# A helical hairpin against a Spiroplasma DDE Tnp4 domain

The starting design is a 63-residue minibinder, two helices joined by a loop, lying across a largely helical face of a DDE Tnp4 domain-containing protein from Spiroplasma. Every structure and binding outcome here comes from prediction rather than experiment.

Target: MIIDATETPIQRPKKRQKQSYSGKKKKHTIKTQVIIEQETKKIIATSFSLGKKHDYALFKESKIPILKNTKLIVDSGYQGIQKNHNNVLIPTKKTKKNPLNKEQKQYNRLVSKMRIIIENIFAILKKFKIITEKYRNRRKRFGLRFNLIASIYNLQLLYLT

Starting design: MKRSRSERRREFNRLFRIFRKDARRLLKIFMMNFGLSEEEIKEMFKEMRDIGREAVIEMIRAR

Backbone model:
């Protein structure tokens, strides 16, 4: 499985801006986590949050059942996932004491190549007008429309191959 | 392509059933994360049906 998240800006009506005596404006983005099956490129699950939530925090909150030994290919934002999963491909981070060696750099390039699949899928999904033109709606409406587009994408995989 | 009316209808019904099943599965996970009213759920299924119908028709026409 390949797991990654993307952020999409949302617009809110000016009439509903909160006037707060001490509040900071909340971020006007939705983070969408997508899980794909690597071999088929099929979208098998989605999860959503408001604002800039850490990727691993959204993964934990989504509570999507994944077998402990399932191969997971993730970005470095998912650091900590290895505590509960035995078969994780995650980029190796350099430290101040331990810069990346040649093998670790090659490994990170391999992981990056595998993740190109999900990056391309995000680009395909974002071309749908329903996501780009009409997401002025509430968070619940964006998530609904995203899931419908994900289902159309999955159907296209079956029909066009 | 020279498909009969009955063949196009059968292909539509097959593809639309696949779409609907997959969309329900994905939406089940979404609905678990948000409280939706019955009206919101009804609107969701109407949008799903309408968008899915258009998408399947376009796929069949592209052949």
């Amino acid at each position: 499985m390949i797991i990654d998240a993307t952020e999409t800006p949302i617009q809110r009506p000016k009439k509903r801006q909160k006037q707060s005596y001490s509040g900071k404006k909340k971020k006007h983005t939705i983070k969408t986590q997508v899980i794909i099956e690597q071999e088929t490129k099929k979208i098998i699950a989605t999860s959503f949050s408001l604002g800039k939530k850490h990727d691993y925090a959204l993964f934990k909150e989504s509570k999507i059942p994944i077998l402990k030994n399932t191969k997971l290919i993730v970005d470095s934002g998912y650091q900590g996932i290895q505590k509960n999963h035995n078969n994780v491909l995650i980029p190796t981070k350099k430290t101040k004491k331990n810069p990346l060696n040649k093998e670790q750099k090659q490994y990170n390039r391999l992981v990056s190549k595998m993740r190109i699949i999900i990056e391309n899928i995000f680009a395909i999904l974002k071309k749908f007008k329903i996501i780009t033109e009409k997401y002025r709606n509430r968070r619940k409406r964006f998530g609904l429309r995203f899931n419908l587009i994900a289902s159309i994408y999955n159907l296209q995989l079956l029909y066009l191959t | 392509m020279k498909r009969s009316r009955s063949e196009r209808r059968r292909e539509f019904n097959r593809l639309f059933r696949i779409f609907r099943k997959d969309a329900r599965r994905l939406l089940k996970i979404f609905m678990m994360n948000f409280g939706l009213s019955e009206e919101e759920i009804k609107e969701m299924f109407k949008e799903m049906r309408d968008i899915g119908r258009e998408a399947v028709i376009e796929m069949i026409r592209a052949r």

Both binder helices meet the target helix running from Gly143 to Tyr159. The first also reaches the strand around target Ile44 and Ala45, the second faces Ile130, Arg141 and Arg145, and the loop passes target Phe48 and Lys140. Residues numbered above 100 are always the target's; lower numbers are the binder's unless marked otherwise. Each variant is built on and compared with the incumbent, the best design so far.

## The rim and the strand-side groove

The variant p.Glu11Tyr + p.Phe34Asn is predicted to bind about as tightly as the start, which remains the incumbent. Tyr11 gives up the hydrogen bond to Tyr159 and Asn34 only grazes target Phe48, while Phe19 gains a contact with Leu148. Either the lost contacts matter little or the changes offset each other.

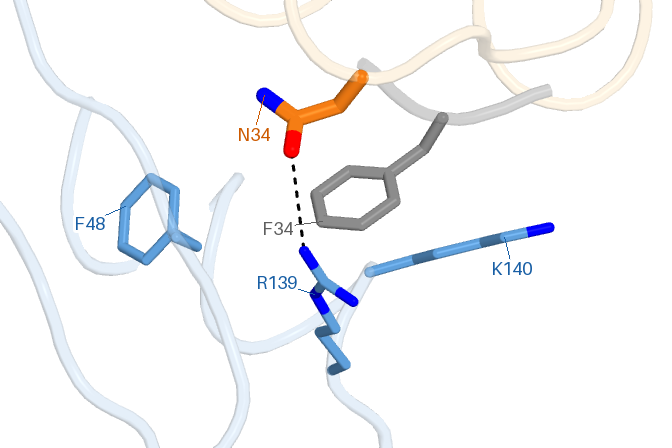
The p.Phe34Asn swap near target Phe48, Arg139 and Lys140, with the old side chain gray, the new one orange and target residues blue. Each close-up shows one of several predicted models, with close polar atoms joined by dashes; the text goes by what most predictions agree on, which may be fewer bonds.

With p.Leu26Tyr, predicted binding is far weaker. Leu26 fills a groove between target Ile43, Ile44 and Ala45 on one side and Asn147, Ala150 and Ser151 on the other. The variant cannot be placed reliably, and the likely trouble is a ring too large for that space.

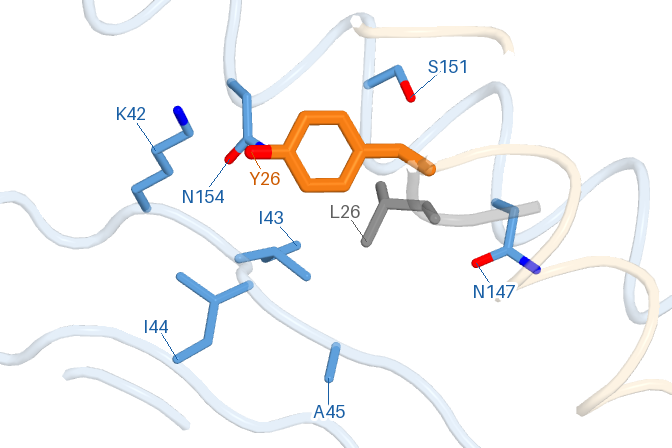
The p.Leu26Tyr swap, laid onto the incumbent's pose, among target Ile43, Ile44, Ala45, Asn147 and Ser151.

The calculation disfavors p.Leu26Arg + p.Met48Gln. Both swaps put polar groups where hydrophobic side chains sat, in the groove and against Leu148, and the docking becomes uncertain. Burying either could be costly, and their effects cannot be separated.

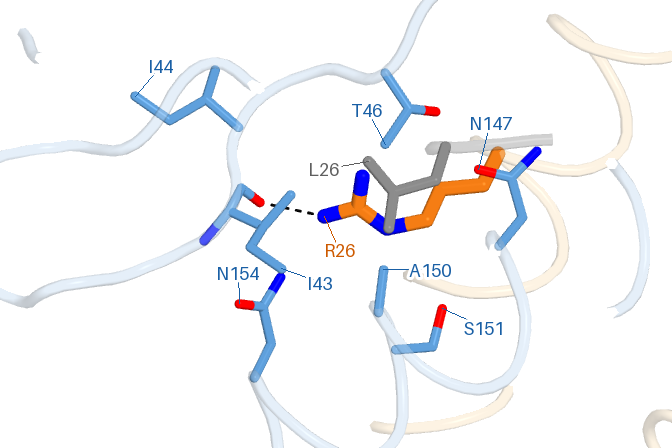
The p.Leu26Arg swap beside target Ile43, Ile44, Asn147 and Ala150.

The pair p.Asp22Ser + p.Leu26Lys is predicted to bind much more weakly. Serine may not reach Asn154, Asp22's hydrogen-bond partner, and lysine brings a positive charge into the groove near target Lys42. No dependable complex emerges to show which matters more.

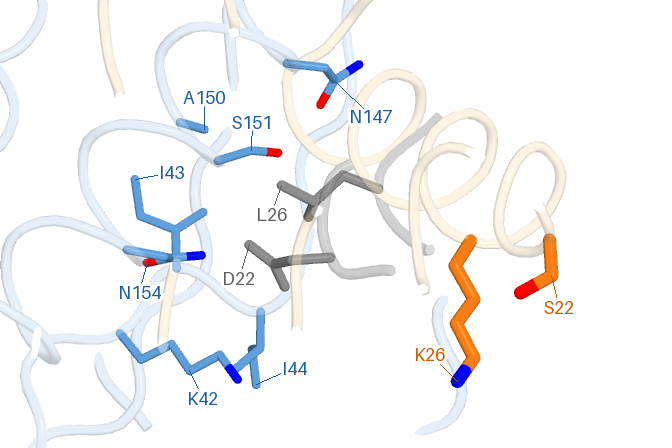
The p.Asp22Ser and p.Leu26Lys swaps, overlaid on the incumbent's pose, near target Lys42, Ile44, Ser151 and Asn154.

## The second helix and the central contact

Next, p.Glu47Arg is strongly disfavored. Glu47 forms salt bridges with Arg141 and Arg145, so the swap sets a positive charge against a positive patch. Repulsion would readily explain why the binder no longer finds a convincing position.

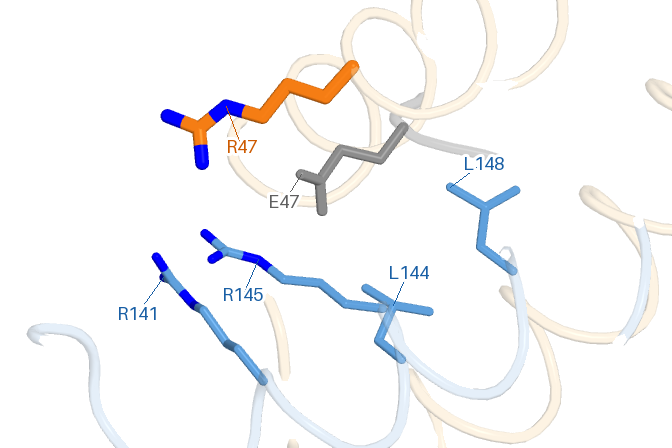
The p.Glu47Arg swap facing target Arg141, Leu144 and Arg145.

Predicted binding weakens with p.Met59Val. The long, flexible methionine lies across Leu155, Gln156 and Tyr159. Valine probably falls short of that surface and is less suited to a helix, although the model is too uncertain to confirm either.

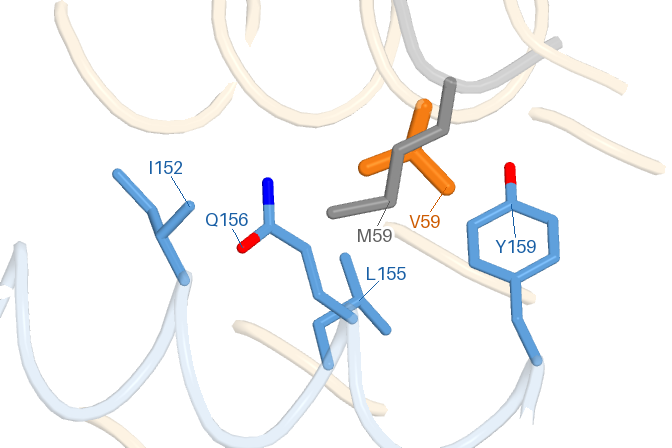
The p.Met59Val swap beside target Leu155, Gln156 and Tyr159.

For p.Ala23Tyr + p.Val56Asn, the calculation predicts much weaker binding and leaves the placement unresolved. Ala23 sits close enough for its backbone to hydrogen-bond to Ser151, which suggests little room for a ring. Val56 only skims Leu155, but asparagine there could unsettle the binder's helix, so either swap may be responsible.

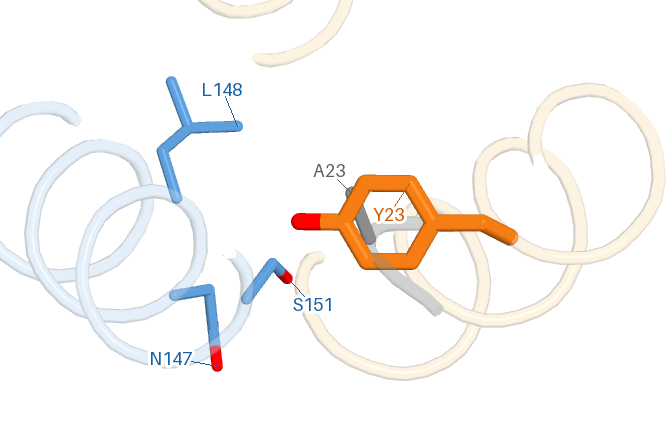
The p.Ala23Tyr swap, superposed on the incumbent's pose, by target Asn147, Leu148 and Ser151.

## The loop and the flanking helices

The swap p.Phe34His is predicted to bind more tightly and becomes the incumbent. Histidine rests against target Phe48, as phenylalanine did. A smaller, more polar ring may suit this edge of the interface, but the contacts themselves do not explain the gain.

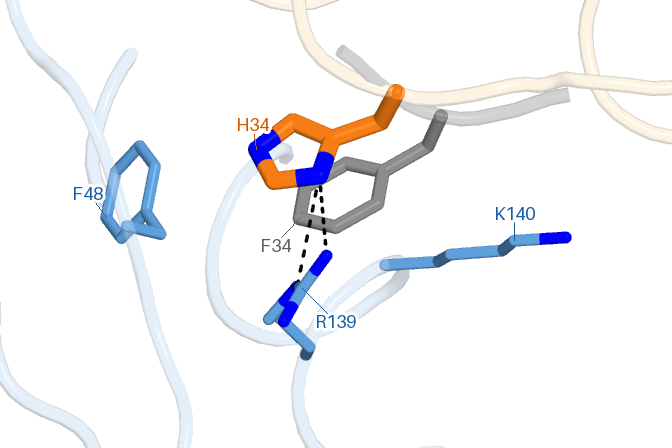
The p.Phe34His swap near target Phe48, Arg139 and Lys140.

On that background, p.Phe19Glu + p.Glu47Ser is heavily disfavored. One swap puts a charge where Phe19 covered Ser151 and Ile152; the other removes the acid that paired with Arg141 and Arg145 and leaned on Leu144. Either could account for the loss of a well-defined complex.

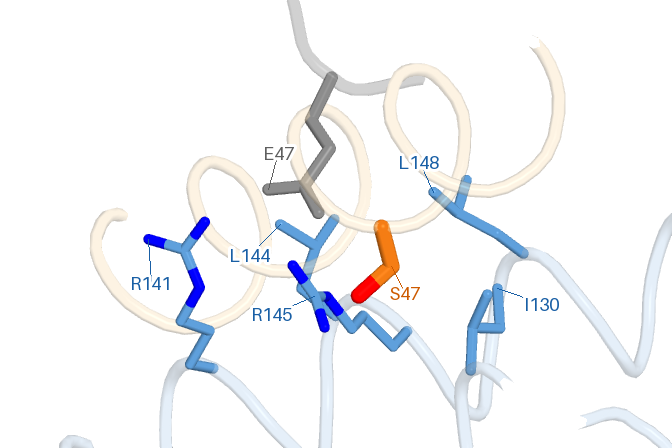
The p.Glu47Ser swap, laid onto the incumbent's pose, near target Arg141, Leu144 and Arg145.

The variant p.Asn33Leu + p.Ile60Val is expected to bind more weakly. Asn33 brushes target Thr46, Ser47 and Ser62, and leucine keeps only the last; position 60 stays marginally in touch with Tyr159. Glu11 gains packing against Tyr159, but Lys140 loses both its contact with Phe30 and its hydrogen bond to the Gly35 backbone. The cost may lie in a shifted loop.

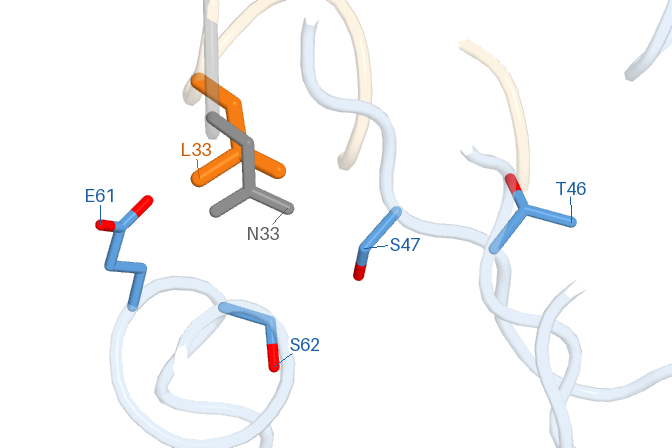
The p.Asn33Leu swap near target Thr46, Ser47, Glu61 and Ser62.

With p.Val56Gly, predicted binding falls sharply and the pose becomes unreliable. Val56's faint contact with Leu155 hardly explains this. More likely it supports the binder's own fold: glycine, like the asparagine tried earlier, is a poor helix former and supplies little hydrophobic bulk.

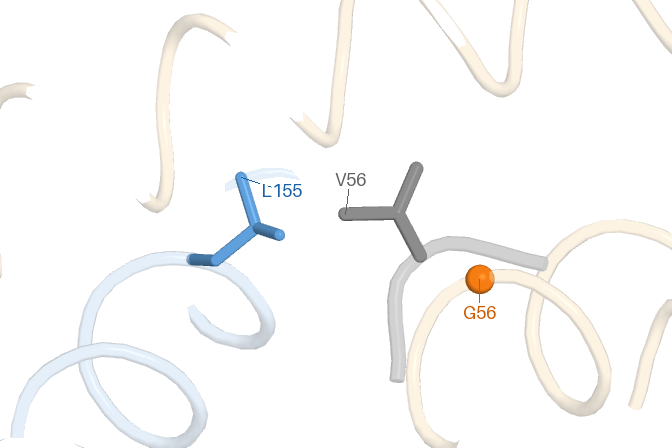
The p.Val56Gly swap beside target Leu155.

The calculation also disfavors p.Arg63Val. Valine still lies against Tyr159, as arginine did, yet far away Phe30, Gly35 and Glu40 all lose hold of Lys140. The local contacts do not show why a terminal swap should affect the loop.

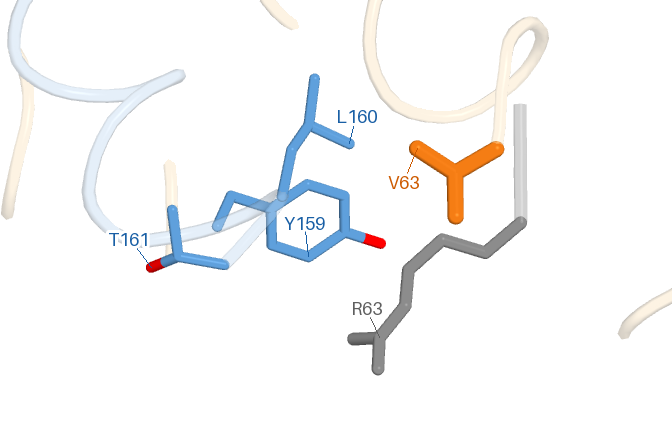
The p.Arg63Val swap beside target Tyr159, Leu160 and Thr161.

The pair p.Glu11Ala + p.Leu26Ala is predicted to bind far more weakly, with no trustworthy placement. Alanine cannot make Glu11's hydrogen bond to Tyr159, nor span the groove from target Ile44 to Asn147, Ala150 and Ser151. Since Glu11 was replaced earlier without net cost, the emptied groove is the likelier cause, though this variant does not isolate it.

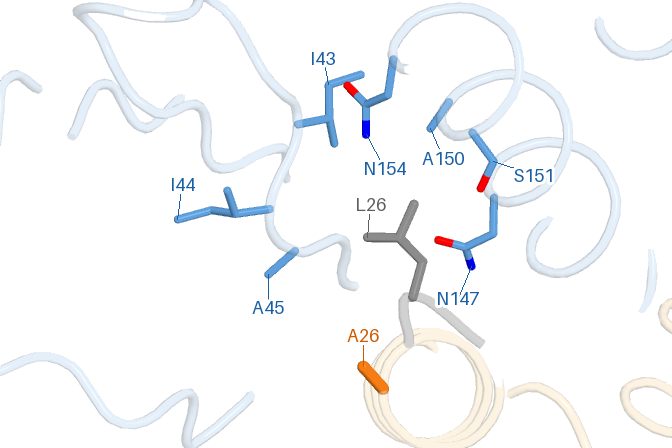
The p.Leu26Ala swap, overlaid on the incumbent's pose, among target Ile44, Asn147, Ala150 and Ser151.

Back in the loop, p.His34Gln weakens predicted binding. Glutamine makes no lasting contact with the target, where histidine met target Phe48, and Phe30 and Gly35 let go of Lys140. Polarity alone therefore seems not to explain histidine's advantage; its flat ring may matter too.

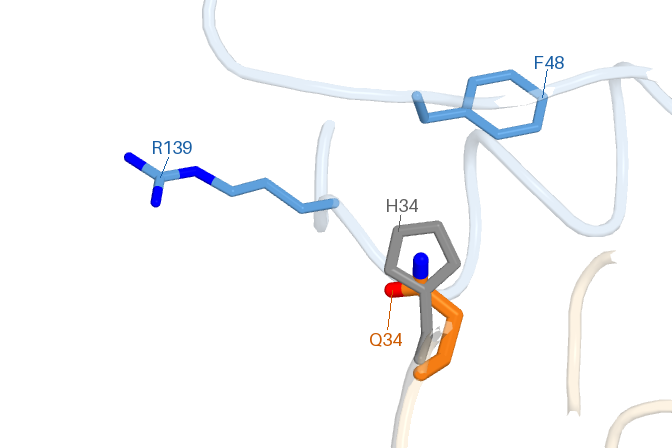
The p.His34Gln swap near target Phe48 and Arg139.

Nearby, p.Leu36Gln is disfavored as well. Leu36 rests against Lys140, presumably along the hydrocarbon part of its side chain. Glutamine does not hold that contact, and those of Phe30 and Gly35 with the lysine disappear too, as if leucine helps seat the loop.

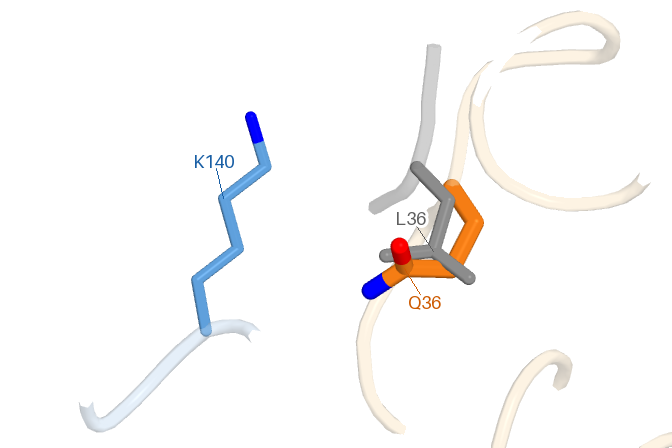
The p.Leu36Gln swap beside target Lys140.

## The hydrophobic center and its borders

Much weaker binding is predicted for p.Asp22Pro. In the incumbent, Asp22 forms a salt bridge with target Lys42 and a hydrogen bond to Asn154. Proline can do neither and tends to kink a helix, so the poorly determined pose could reflect both lost contacts and a distorted backbone.

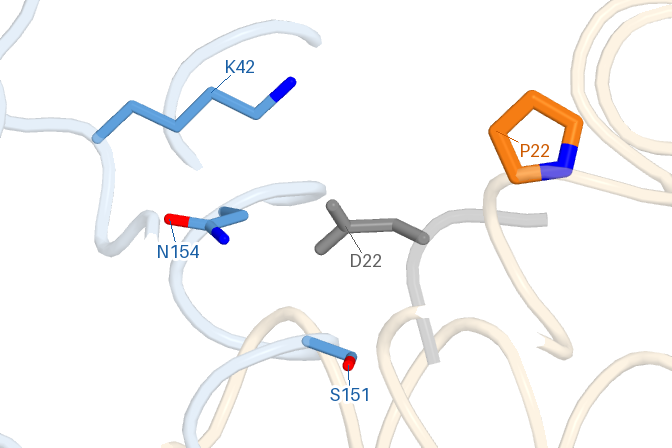
The p.Asp22Pro swap, superposed on the incumbent's pose, near target Lys42, Ser151 and Asn154.

The calculation favors p.Phe19Tyr, which joins His34 in the new incumbent. Tyrosine preserves the ring's contacts with Ser151 and Ile152, and Leu27 now reaches Leu148. No hydrogen bond from the new hydroxyl to the target appears, so the gain may come from a subtle adjustment in packing.

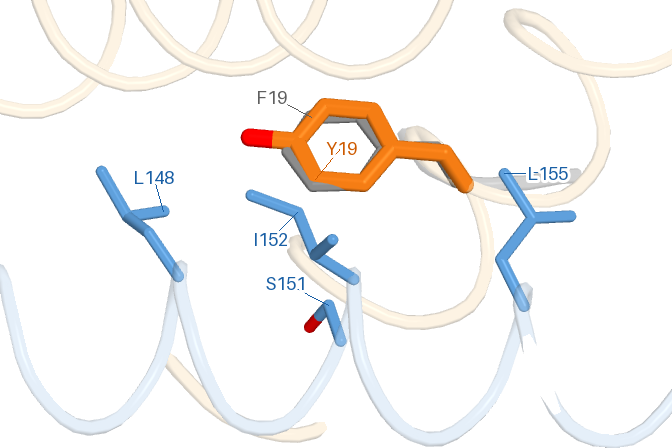
The p.Phe19Tyr swap by target Leu148, Ser151, Ile152 and Leu155.

The variant p.Ile29Trp + p.Glu47Val is predicted to bind far more weakly and has no settled position. Tryptophan may crowd target Ala45, which Ile29 touches, while valine cannot pair with Arg141 or Arg145. Every variant lacking Glu47 has fared poorly, but tryptophan's share here is unknown.

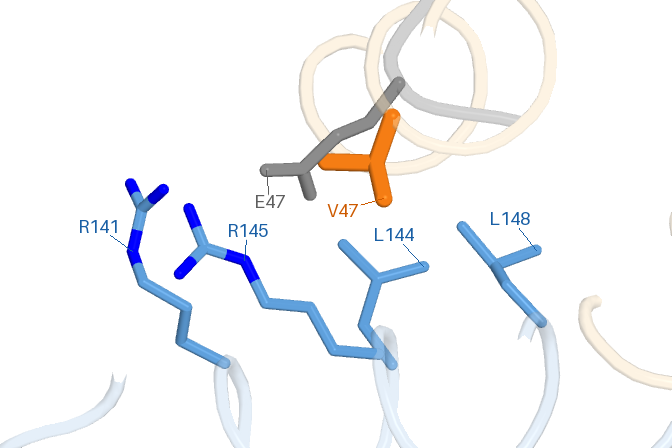
The p.Glu47Val swap, laid onto the incumbent's pose, facing target Arg141, Leu144 and Arg145.

With p.Phe30Ser + p.Ile51Phe, predicted binding tightens, and both swaps are carried forward. Ser30 keeps the contact with target Phe48 and trades those with Lys140 and Gly143 for a hydrogen bond to Asn147. Phe51 retains isoleucine's contacts with Ile130 and Leu148 and extends to Phe128, Ile149 and Ile152, apparently filling a hydrophobic hollow more completely. Neither swap can be credited alone.

The surroundings adjust: Tyr19 gains Leu148, Leu26 gains target Ala45, and Ile29 reaches target Ile64. Meanwhile Leu26 leaves Ser151, Leu27 leaves Leu148, and Gly35 loses its hydrogen bond to Lys140.

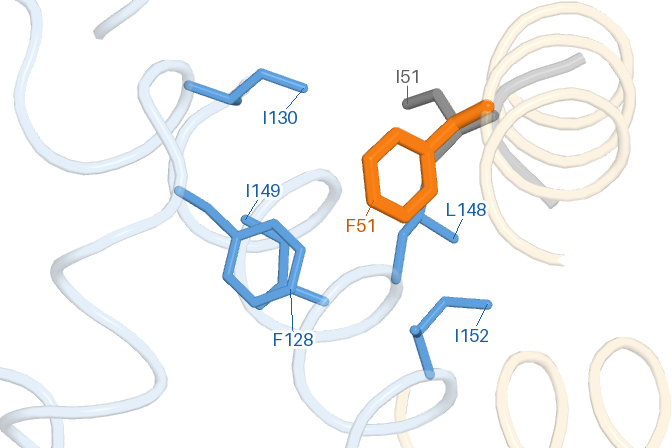
The p.Ile51Phe swap among target Phe128, Ile130, Leu148, Ile149 and Ile152.

## What the target wants

The best design carries p.Phe19Tyr + p.Phe30Ser + p.Phe34His + p.Ile51Phe. It is predicted to bind far more tightly than the start, with a confidently modelled interface.

Final design: MKRSRSERRREFNRLFRIYRKDARRLLKISMMNHGLSEEEIKEMFKEMRDFGREAVIEMIRAR

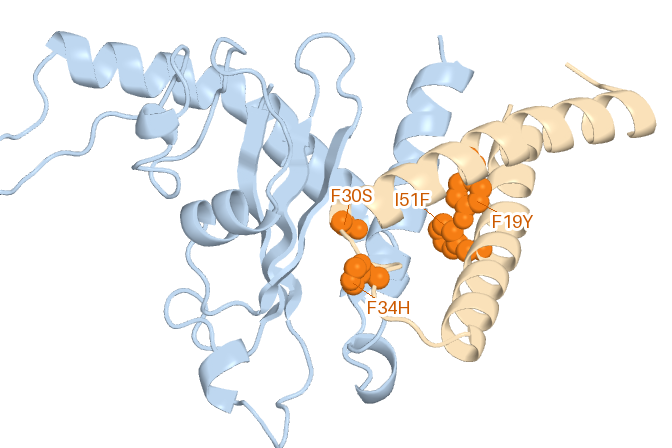
The final complex, with the target pale blue, the binder pale orange and side chains that differ from the start as orange spheres.

The predictions favor a hydrophobic center fitted closely to the target helix: tyrosine at binder position 19 over Leu148, Ser151 and Ile152, leucine at 26 in the strand-side groove, and methionine at 59 reaching Leu155, Gln156 and Tyr159. Phenylalanine at 51 is favored in combination with a small hydrogen-bonding side chain at 30. Around this center, the models support an acid at 47 facing the arginine patch and, less directly, aspartate at 22 for Asn154 and a small residue at 23.

Histidine at 34 and leucine at 36 were preferred in the loop, but neither is a steady contact in the final model, where Met32 meets target Phe48 and Gly143. Their value, like the Lys140 contacts, may depend on how the loop sits.

The calculations argue against a bulky, charged or very small residue at 26, against reversing or removing the charge at 47, and against shortening 59 or 63 to valine. They also disfavor proline or glycine within the helices, even at a position such as 56 that scarcely meets the target.